Mutational series of an antibody Fv against the KH-like domain of GTPase Der

The target was the KH-like domain of GTPase Der from Porphyromonas gingivalis.

Target sequence (residues cited without a prefix): TRIPTHKLNEVMLPIIEATPPPATKGKYIKIKYVMQLPTAVPSFAFFANLPQWVKEPYKRFLENQIRAHWDFCGTPINIFIREK

Starting Fv (heavy chain H: and light chain L:, each numbered sequentially): VH: QVQLQESGPGLVKPSQTLSLTCSFSGFPYPISFLAMGWIRQPSGKGLEWLAHITRDDKKHYNPSLKSRLTISKDTSKNQVSLKITSVTAADTAVYFCAHIRQTQGALVYWGQGTLVTVSS VL: DIQMTQSTSSLSASVGDRVTITCRASQSIDGDLNWYQQKPGKAVKLLIYYTGFLQSGVPSRFSGSGSGTDYTLTISSLQQEDFATYFCQQGEGLPFTFGQGTKLEIK

In silico complex, binder last:
């Protein structure tokens, strides 16, 4: 399934706002936007100011939210956090 | 459907305190997860951000108004309020409340605004 | 404070025209630039966030671009409902600050 960027952000940005990544060493992680990459395995890039501080539990939260809104049953999903 | 509605006094005398309330509804989650703020626009002039309160209740104020501003949030009523003390004619403006997406500093949803006139 | 400048205060155009509105920041804002539409008596509407992302419900004729200090809003084919005042705003730092606005009028 290919999700348009505007739809992906319409759904995901409010979710992130409600449950933001934990602050790390007094620094707030800001996830600016998300897009689906043009890859065979569904892959989502979340662009953030401090990508190295987004830890695996939060990436799993993001994946779970994507699966809750779009059907990817049985398909691996890749979550990438990249620097904007 | 997200809706924001400002409520204010219309007319305030100089030196008094201006009190504004914003009621909102239609968000997919409670006010305790929302950053909310206030912007004003004097007649024929630009927009000026005044204050906002974050999801974790941190308060941020425009330093140009210093300690005259107080912002608060009432999660049980889905309301956010602003007080401006010691008003003058310079505080005459249309006042807007808005939802702020903190990651971009974007003012995502705005109310229609309420005019407050400071006059004797 | 970061000052935002819209060098054009008023712009005349006809339906169907391609319109470009510019905005300059006094220092780099790293893409934290948002665009708004204001019509009298109506709630202000977010059009574009983070330089070029379209807010939900905004027609695709609106687009944004820019980097560093220089940003633009483009309307590819102007419609009658697009006659309004347009503001840029930086969200990089507090205080959040706005450009003075560009009023788009019917030619």
């Amino acid at each position: 399934t290919r999700i348009p960027t505007h739809k992906l952000n319409e759904v995901m940005l409010p979710i992130i706002e409600a449950t933001p990544p934990p602050a790390t060493k007094g620094k707030y992680i800001k996830i600016k936007y998300v897009m689906q990459l043009p890859t065979a395995v569904p892959s989502f890039a979340f662009f953030a100011n401090l990508p190295q501080w987004v830890k695996e539990p939060y990436k799993r939260f993001l994946e779970n939210q994507i699966r809750a809104h779009w059907d990817f049953c049985g398909t691996p999903i890749n979550i990438f956090i990249r620097e904007k | 459907q997200v809706q924001l509605q400002e409520s204010g006094p219309g007319l305030v005398k100089p030196s008094q305190t201006l009190s504004l309330t914003c009621s909102f509804s239609g968000f997919p989650y409670p006010i305790s997860f929302l950053a909310m703020g206030w912007i004003r626009q004097p007649s024929g002039k630009g927009l000026e951000w005044l204050a906002h309160i974050t999801r974790d209740d941190k308060k941020h104020y425009n330093p140009s108004l210093k300690s005259r501003l107080t912002i608060s949030k009432d999660t049980s009523k889905n309301q956010v309020s602003l007080k401006i003390t010691s008003v003058t004619a310079a505080d005459t403006a249309v006042y807007f409340c808005a939802h702020i997406r903190q990651t971009q500093g974007a003012l995502v949803y705005w109310g229609q605004g309420t005019l407050v006139t400071v006059s004797s | 404070d970061i000052q935002m400048t819209q060098s054009t205060s008023s712009l005349s155009a006809s339906v169907g025209d391609r319109v470009t509105i510019t905005c300059r920041a006094s220092q780099s804002i790293d893409g934290d630039l948002n665009w708004y539409q204001q019509k009298p008596g109506k709630a202000v509407k977010l059009l574009i966030y983070y330089t070029g992302f379209l807010q939900s419900g905004v027609p695709s004729r609106f687009s944004g671009s820019g980097s560093g200090t220089d940003y633009t809003l483009t309307i590819s084919s102007l419609q009658q409902e697009d006659f309004a005042t347009y503001f840029c705003q930086q969200g990089e730092g507090l205080p959040f600050t706005f450009g003075q606005g560009t009023k788009l009028e019917i030619k």

All complexes described here were modelled, and every binding outcome was predicted from those models rather than measured.

(1) The H:Tyr29Phe mutant, in CDR-H1, was predicted to perform on par with the starting design. The tyrosine had rested against Pro14 and Ala18 and formed a hydrogen bond to Glu17, all on a target helix. Phenylalanine lost that bond but packed against Pro14, Glu17 and Ala18, which suggested that the hydroxyl added little on balance. The starting design remained the running best.

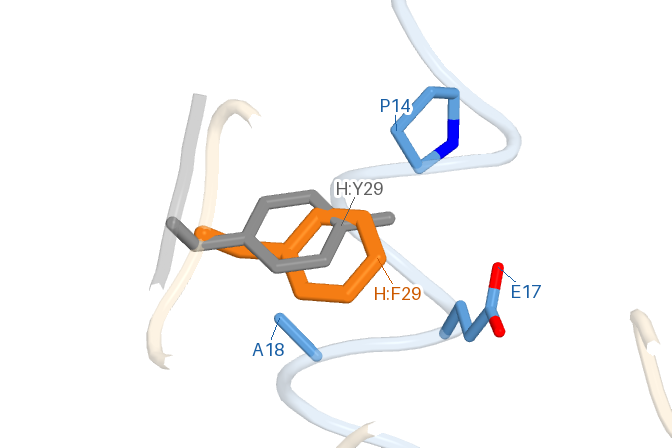
H:Tyr29Phe with Pro14, Glu17 and Ala18, showing the old side chain in gray, the new one in orange and target residues in blue. In every panel, a dashed line is a polar contact in that particular model; a bond that most other predictions lack is treated as absent in the text.

(2) Compared with the running best, the H:Thr103Asp mutant, in CDR-H3, was predicted to bind far more tightly. Like threonine, aspartate lay against Lys30 and Ile31 and used its own backbone to hydrogen-bond to Lys32, but it added a hydrogen bond to the backbone of Ile31. Nearby, H:Gln104 also bonded to that backbone, and H:Arg101 gained a salt bridge with Glu17. Carboxylates are good acceptors for exposed backbone amides, so aspartate may have anchored CDR-H3 more firmly to this target loop. The mutant became the running best.

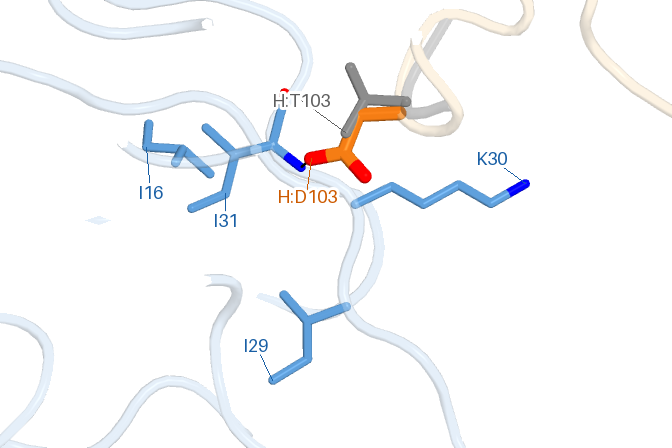
H:Thr103Asp with target residues Ile16, Ile29, Lys30 and Ile31.

(3) The paired CDR-H3 mutations H:Gln102Met and H:Asp103Gly seemed to help predicted binding. Glutamine had only grazed Lys30, whereas methionine packed against Glu17 and hydrogen-bonded to it through the binder's backbone. Glycine gave up the contacts with Lys30 and Ile31 but kept the backbone bond to Lys32. H:Tyr29 gained contact with Ile15, while Glu17 lost its hydrogen bond to H:His99 and its salt bridge with H:Arg101. The flexibility of glycine may have let the loop settle with methionine against the helix, although the contributions could not be separated. Both mutations were carried forward.

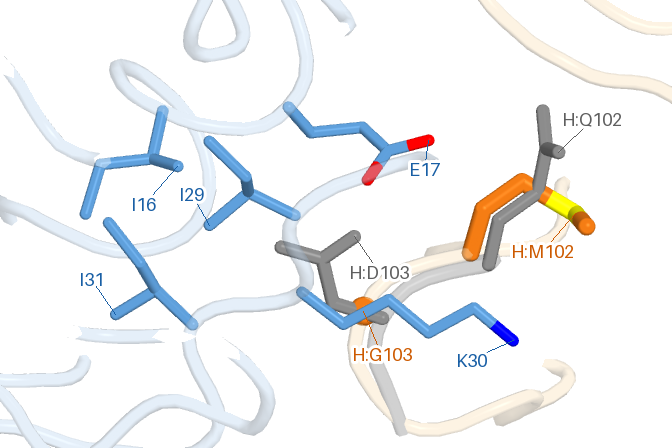
H:Gln102Met and H:Asp103Gly with target residues Ile16, Glu17, Ile29, Lys30 and Ile31.

(4) The mutant combining H:Ala35Tyr in CDR-H1 with H:Gly103Asp in CDR-H3 was predicted to perform far worse than the running best. Alanine had made marginal contact with Glu17, and the glycine backbone had bonded to Lys32. The mutant could not be placed reliably on the target, so its contacts offered no explanation. Aspartate had been favorable earlier, making crowding by the large tyrosine plausible, but that earlier result was obtained without H:Met102. Neither mutation was kept.

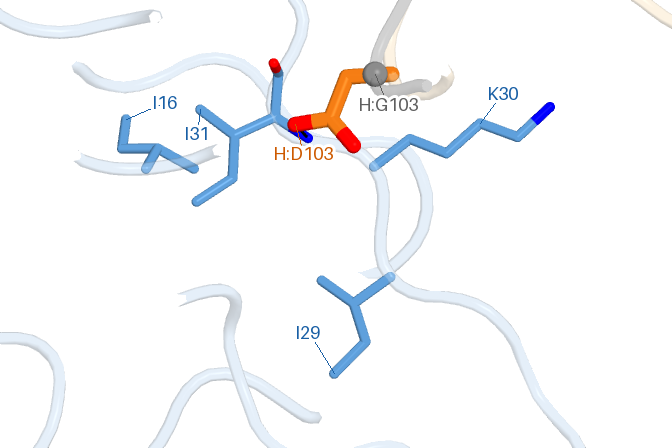
H:Gly103Asp with target residues Ile16, Ile29, Lys30 and Ile31.

(5) Set against the running best, the H:Phe33Val mutant, in CDR-H1, was computed to bind more tightly. Valine touched Ala18 as phenylalanine had, and H:Tyr29 lost its packing against Pro14 and Ile15. These contacts did not account for the gain, though a compact hydrophobic side chain may have fitted more easily beside the helix. The mutation was carried forward into the new running best.

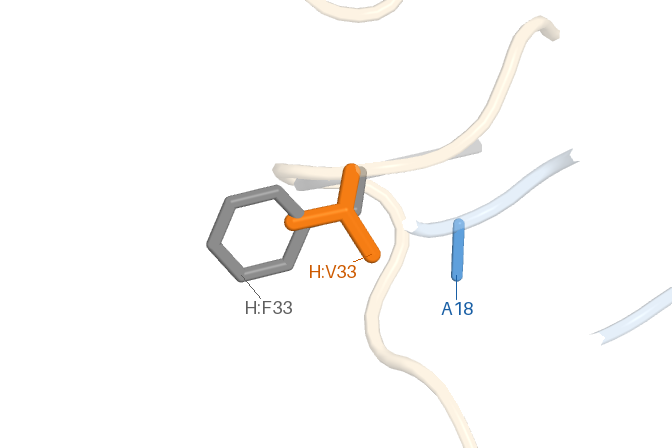
H:Phe33Val with target residue Ala18.

(6) Combining H:Gly103Met in CDR-H3 with the framework mutation L:Tyr49Met appeared to hurt predicted binding. H:Met103 kept the backbone bond to Lys32 and reached Ile16, Pro20, Lys30 and Ile31, while L:Met49 preserved the contact with Leu13. H:Tyr29 regained Pro14, and H:Leu34 and H:Arg55 engaged Glu17. However, H:Met102 lost its hold on Glu17, and H:Asp56 lost a hydrogen bond to Tyr28. The added packing apparently did not offset these losses or the removal of the aromatic ring, and the pair was dropped.

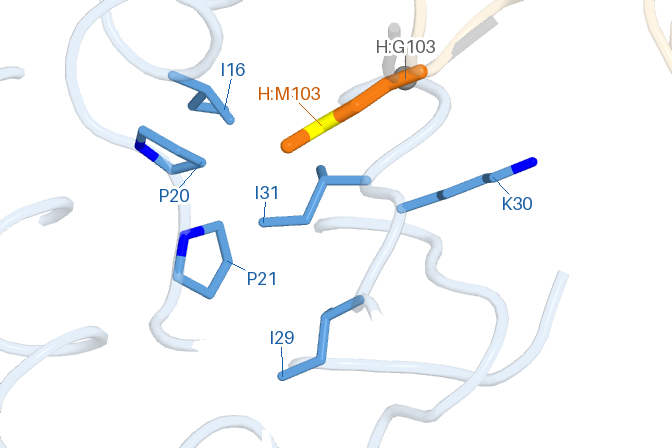
H:Gly103Met with target residues Ile16, Pro20, Pro21, Ile29, Lys30 and Ile31.

(7) Against the target, the CDR-H3 mutant H:Gly105Asp was predicted to perform worse than the running best. Glycine had made no persistent target contact, and aspartate formed a salt bridge with Lys30. H:His99 bonded to Glu17 and H:Gln104 packed against Lys32, but H:Met102 disengaged from Glu17 and H:Val33 from Ala18. Glycine may have supported a loop shape worth more than the new charge pair, and it was retained.

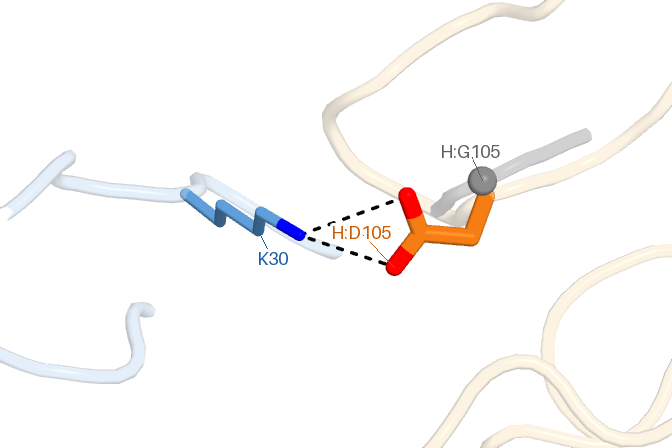
H:Gly105Asp with target residue Lys30.

(8) Relative to the running best, the L:Phe53Leu mutant, in CDR-L2, was predicted to bind far more weakly. Phenylalanine had spanned Thr5 on a helix and Tyr33 on a strand, whereas leucine reached only Tyr33. H:Arg101 and H:Met102 also lost their contacts with Glu17, although H:His99 bonded to it and H:Tyr29 and H:Arg101 met Pro14. Hydrophobicity alone seemed insufficient here without the reach and flat face of the ring. The mutation was discarded.

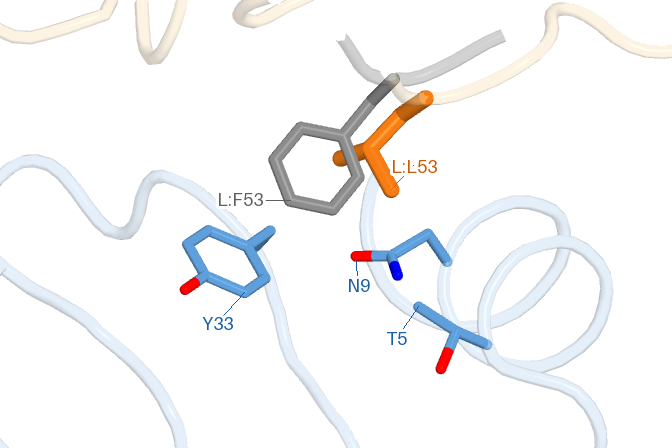
L:Phe53Leu with target residues Thr5, Asn9 and Tyr33.

(9) The CDR-H2 mutation H:Lys58Tyr seemed to hurt modelled binding greatly. Lysine had hydrogen-bonded to Tyr28 in a target loop, and the replacement found no lasting partner. H:Met102 stopped packing against Glu17, while H:Tyr29 gained contact with Pro14 and H:Gln104 with Lys32. A rigid ring probably could not place its polar group where the flexible lysine had placed its amine. The running best was unchanged.

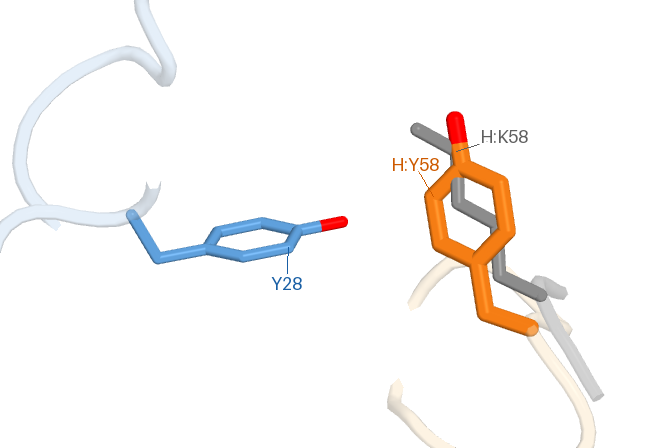
H:Lys58Tyr with target residue Tyr28.

(10) The H:Lys58Trp mutant, at the same position, was predicted to perform far worse than the running best. Tryptophan merely brushed Tyr28 in place of the lysine's hydrogen bond. H:Asp56 also lost its bond to Tyr28, and L:Phe53 lost contact with Thr5. Together with the tyrosine result, this suggested that the site favored a slender, charged hydrogen-bond donor over aromatic bulk. Lysine was retained.

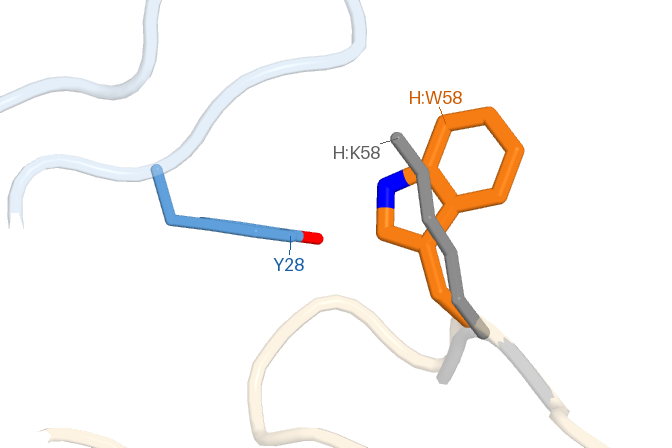
H:Lys58Trp with target residue Tyr28.

(11) Compared with the running best, the CDR-L2 mutant L:Phe53Trp was expected to bind more weakly. Tryptophan kept the packing against Thr5 and Tyr33, so the contacts did not explain the decline. The penalty was smaller than with leucine, consistent with a site that favored an aromatic ring but accommodated the larger indole less well. The mutation was not kept.

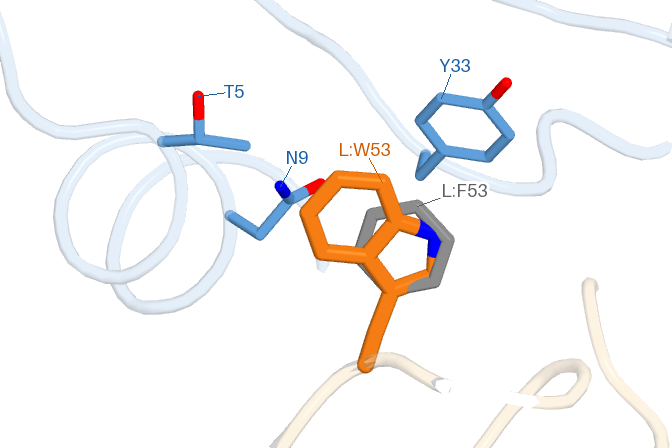
L:Phe53Trp with target residues Thr5, Asn9 and Tyr33.

(12) Together, H:Tyr29Gln in CDR-H1 and L:Tyr50Ile in CDR-L2 appeared to hurt predicted binding. Glutamine exchanged packing at Ala18 for contact with Pro14 and a hydrogen bond to Glu17. Isoleucine kept Tyr33 but lost Lys32, against which the tyrosine had also lain. H:Arg55, H:His99 and H:Arg101 gained polar interactions with Glu17, while H:Arg101 stopped packing against Leu13 and Glu17 and H:Met102 lost its backbone bond. Lost packing may have outweighed the polar gains, but neither mutation could be singled out, and both were dropped.

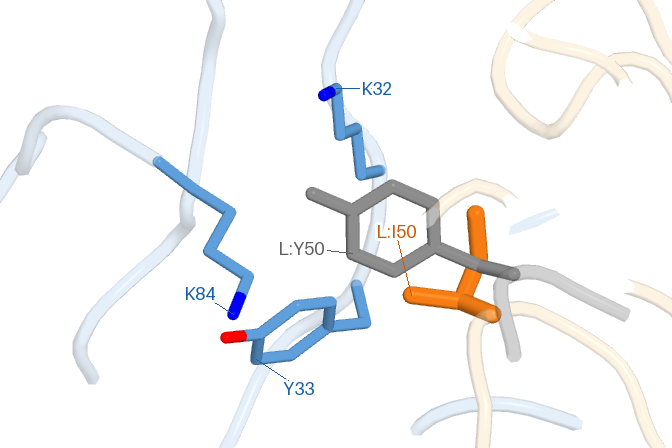
L:Tyr50Ile with target residues Lys32, Tyr33 and Lys84.

(13) Against the target, the CDR-L1 mutant L:Asp32Tyr was computed to perform far worse than the running best. Aspartate had formed a salt bridge with Lys32 on the target strand; tyrosine lay against that lysine without complementing its charge. Around Glu17, the H:Met102 contacts and H:Arg101 packing gave way to an H:His99 hydrogen bond and an H:Arg101 salt bridge, and H:Tyr29 regained Pro14. Loss of the charge pair with Lys32 was a likely cause, and aspartate was retained.

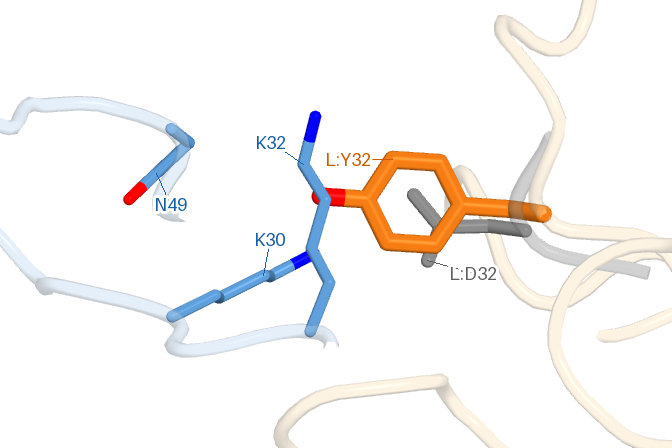
L:Asp32Tyr with target residues Lys30, Lys32 and Asn49.

(14) Relative to the running best, the L:Asp32Asn mutant was predicted to bind far more weakly. Asparagine lost the salt bridge and made no stable target contact, and the backbone bond from H:Gly103 to Lys32 also disappeared. Because asparagine is nearly the size of aspartate but neutral, this result pointed to the negative charge as the feature that both replacements lacked. The mutation was discarded.

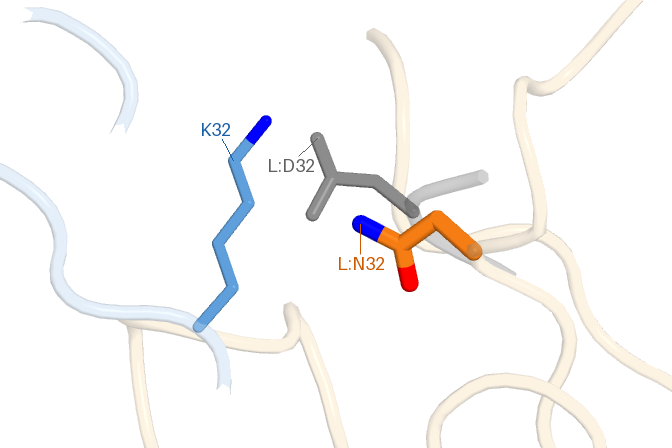
L:Asp32Asn with target residue Lys32.

(15) The CDR-H3 mutations H:Ile100Val and H:Gly103Ser jointly seemed to hurt modelled binding. Valine, like isoleucine, scarcely reached Glu17. Serine kept the backbone bond to Lys32, touched Lys30 and bonded to the backbone of Ile31. CDR-H1 gained packing at Pro14 and Glu17, but H:Arg101 and H:Met102 lost their contacts with Glu17. As in mutant 6, a side chain at H:103 coincided with disengagement of H:Met102, although an accompanying mutation again prevented attribution. Neither mutation was carried forward.

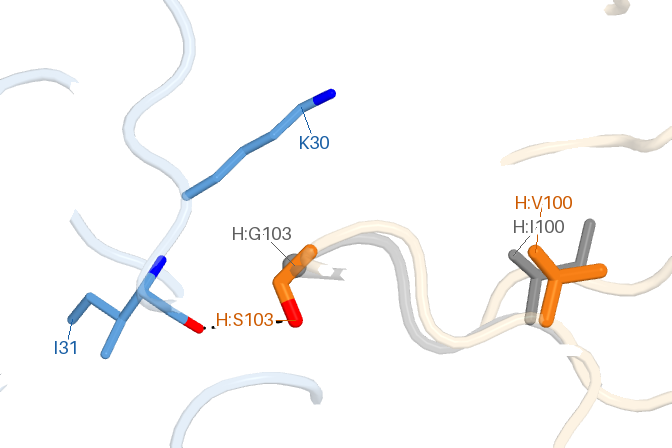
H:Ile100Val and H:Gly103Ser with target residues Lys30 and Ile31.

(16) The CDR-H1 mutant carrying H:Tyr29Ile and H:Leu34Asn was predicted to perform far worse than the running best. Isoleucine met Ala18 as tyrosine had, and asparagine, like leucine, only skirted Glu17, so the contacts left the result unexplained. Removing a ring and making a hydrophobic position polar may have disturbed the loop's own packing. The running best was unchanged.

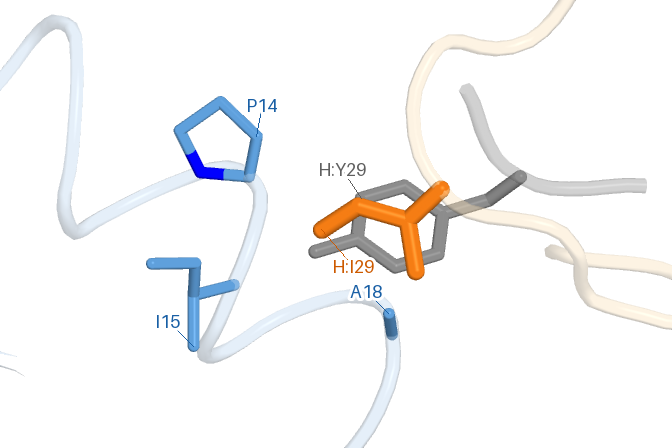
H:Tyr29Ile with target residues Pro14, Ile15 and Ala18.

(17) Set against the running best, the mutant combining H:Tyr29Gln in CDR-H1 with H:Met102Asn in CDR-H3 was predicted to bind far more weakly. Tyrosine had rested on Ala18, and methionine had supplied packing and a backbone hydrogen bond at Glu17. No dependable bound arrangement emerged for the mutant, so new contacts could not be assigned. Polar amides may have been poor substitutes for the nonpolar surface facing the helix. Both mutations were dropped.

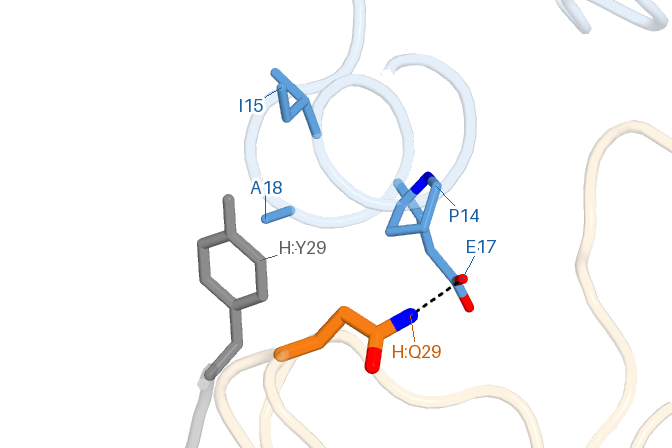
H:Tyr29Gln with target residues Pro14, Ile15, Glu17 and Ala18.

(18) The CDR-L2 mutation L:Phe53Val appeared to hurt predicted binding severely. Like leucine, valine retained Tyr33 and lost Thr5. The H:Met102 contacts and H:Arg101 packing at Glu17 were replaced by polar interactions from H:His99 and H:Arg101, and H:Tyr29 regained Pro14. This supported the inference that smaller aliphatic side chains could not bridge helix and strand here. Phenylalanine was retained.

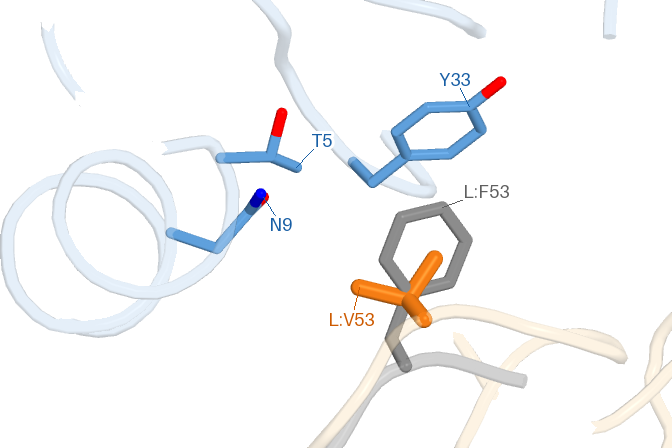
L:Phe53Val with target residues Thr5, Asn9 and Tyr33.

The best design overall was mutant 5, which differed from the start by H:Phe33Val, H:Gln102Met and H:Thr103Gly. It was predicted to bind far better than the starting design, and its interface was modelled with confidence.

Final Fv sequence: VH: QVQLQESGPGLVKPSQTLSLTCSFSGFPYPISVLAMGWIRQPSGKGLEWLAHITRDDKKHYNPSLKSRLTISKDTSKNQVSLKITSVTAADTAVYFCAHIRMGQGALVYWGQGTLVTVSS VL: DIQMTQSTSSLSASVGDRVTITCRASQSIDGDLNWYQQKPGKAVKLLIYYTGFLQSGVPSRFSGSGSGTDYTLTISSLQQEDFATYFCQQGEGLPFTFGQGTKLEIK

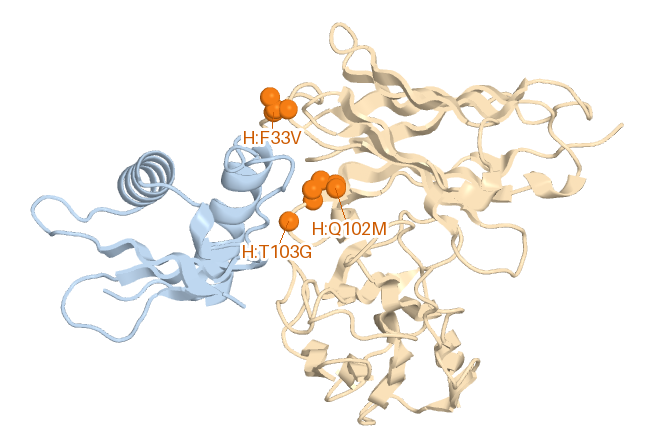
The whole final complex, with the target in pale blue, the binder in pale orange and the side chains that differ from the start as orange spheres.

Taken together, the predictions most clearly favored a negative charge at L:32 to pair with Lys32, a phenyl ring at L:53 to span Thr5 and Tyr33, and a flexible lysine at H:58 to bond to Tyr28 alongside H:Asp56. In CDR-H3, they favored H:Met102 against Glu17 together with H:Gly103, whose backbone bonded to Lys32, and a further glycine at H:105. With glutamine at H:102, aspartate at H:103 was much preferred to threonine. Beside Ala18, compact valine was favored over phenylalanine at H:33, while tyrosine and phenylalanine served about equally at H:29 in the starting design. L:Tyr49 against Leu13 and L:Tyr50 against Lys32 and Tyr33 added aromatic packing, although neither was tested alone.

The predictions disfavored neutral residues at L:32, aliphatic or larger side chains at L:53, aromatic bulk at H:58 and aspartate at H:105. Less certainly, because the evidence came from paired mutations, they disfavored bulk at H:35, polar amides at H:29, H:34 and H:102, and replacing H:Gly103 next to H:Met102. Added contacts, even a salt bridge, did not improve predicted binding when they came with the loss of the H:Met102 contacts at Glu17.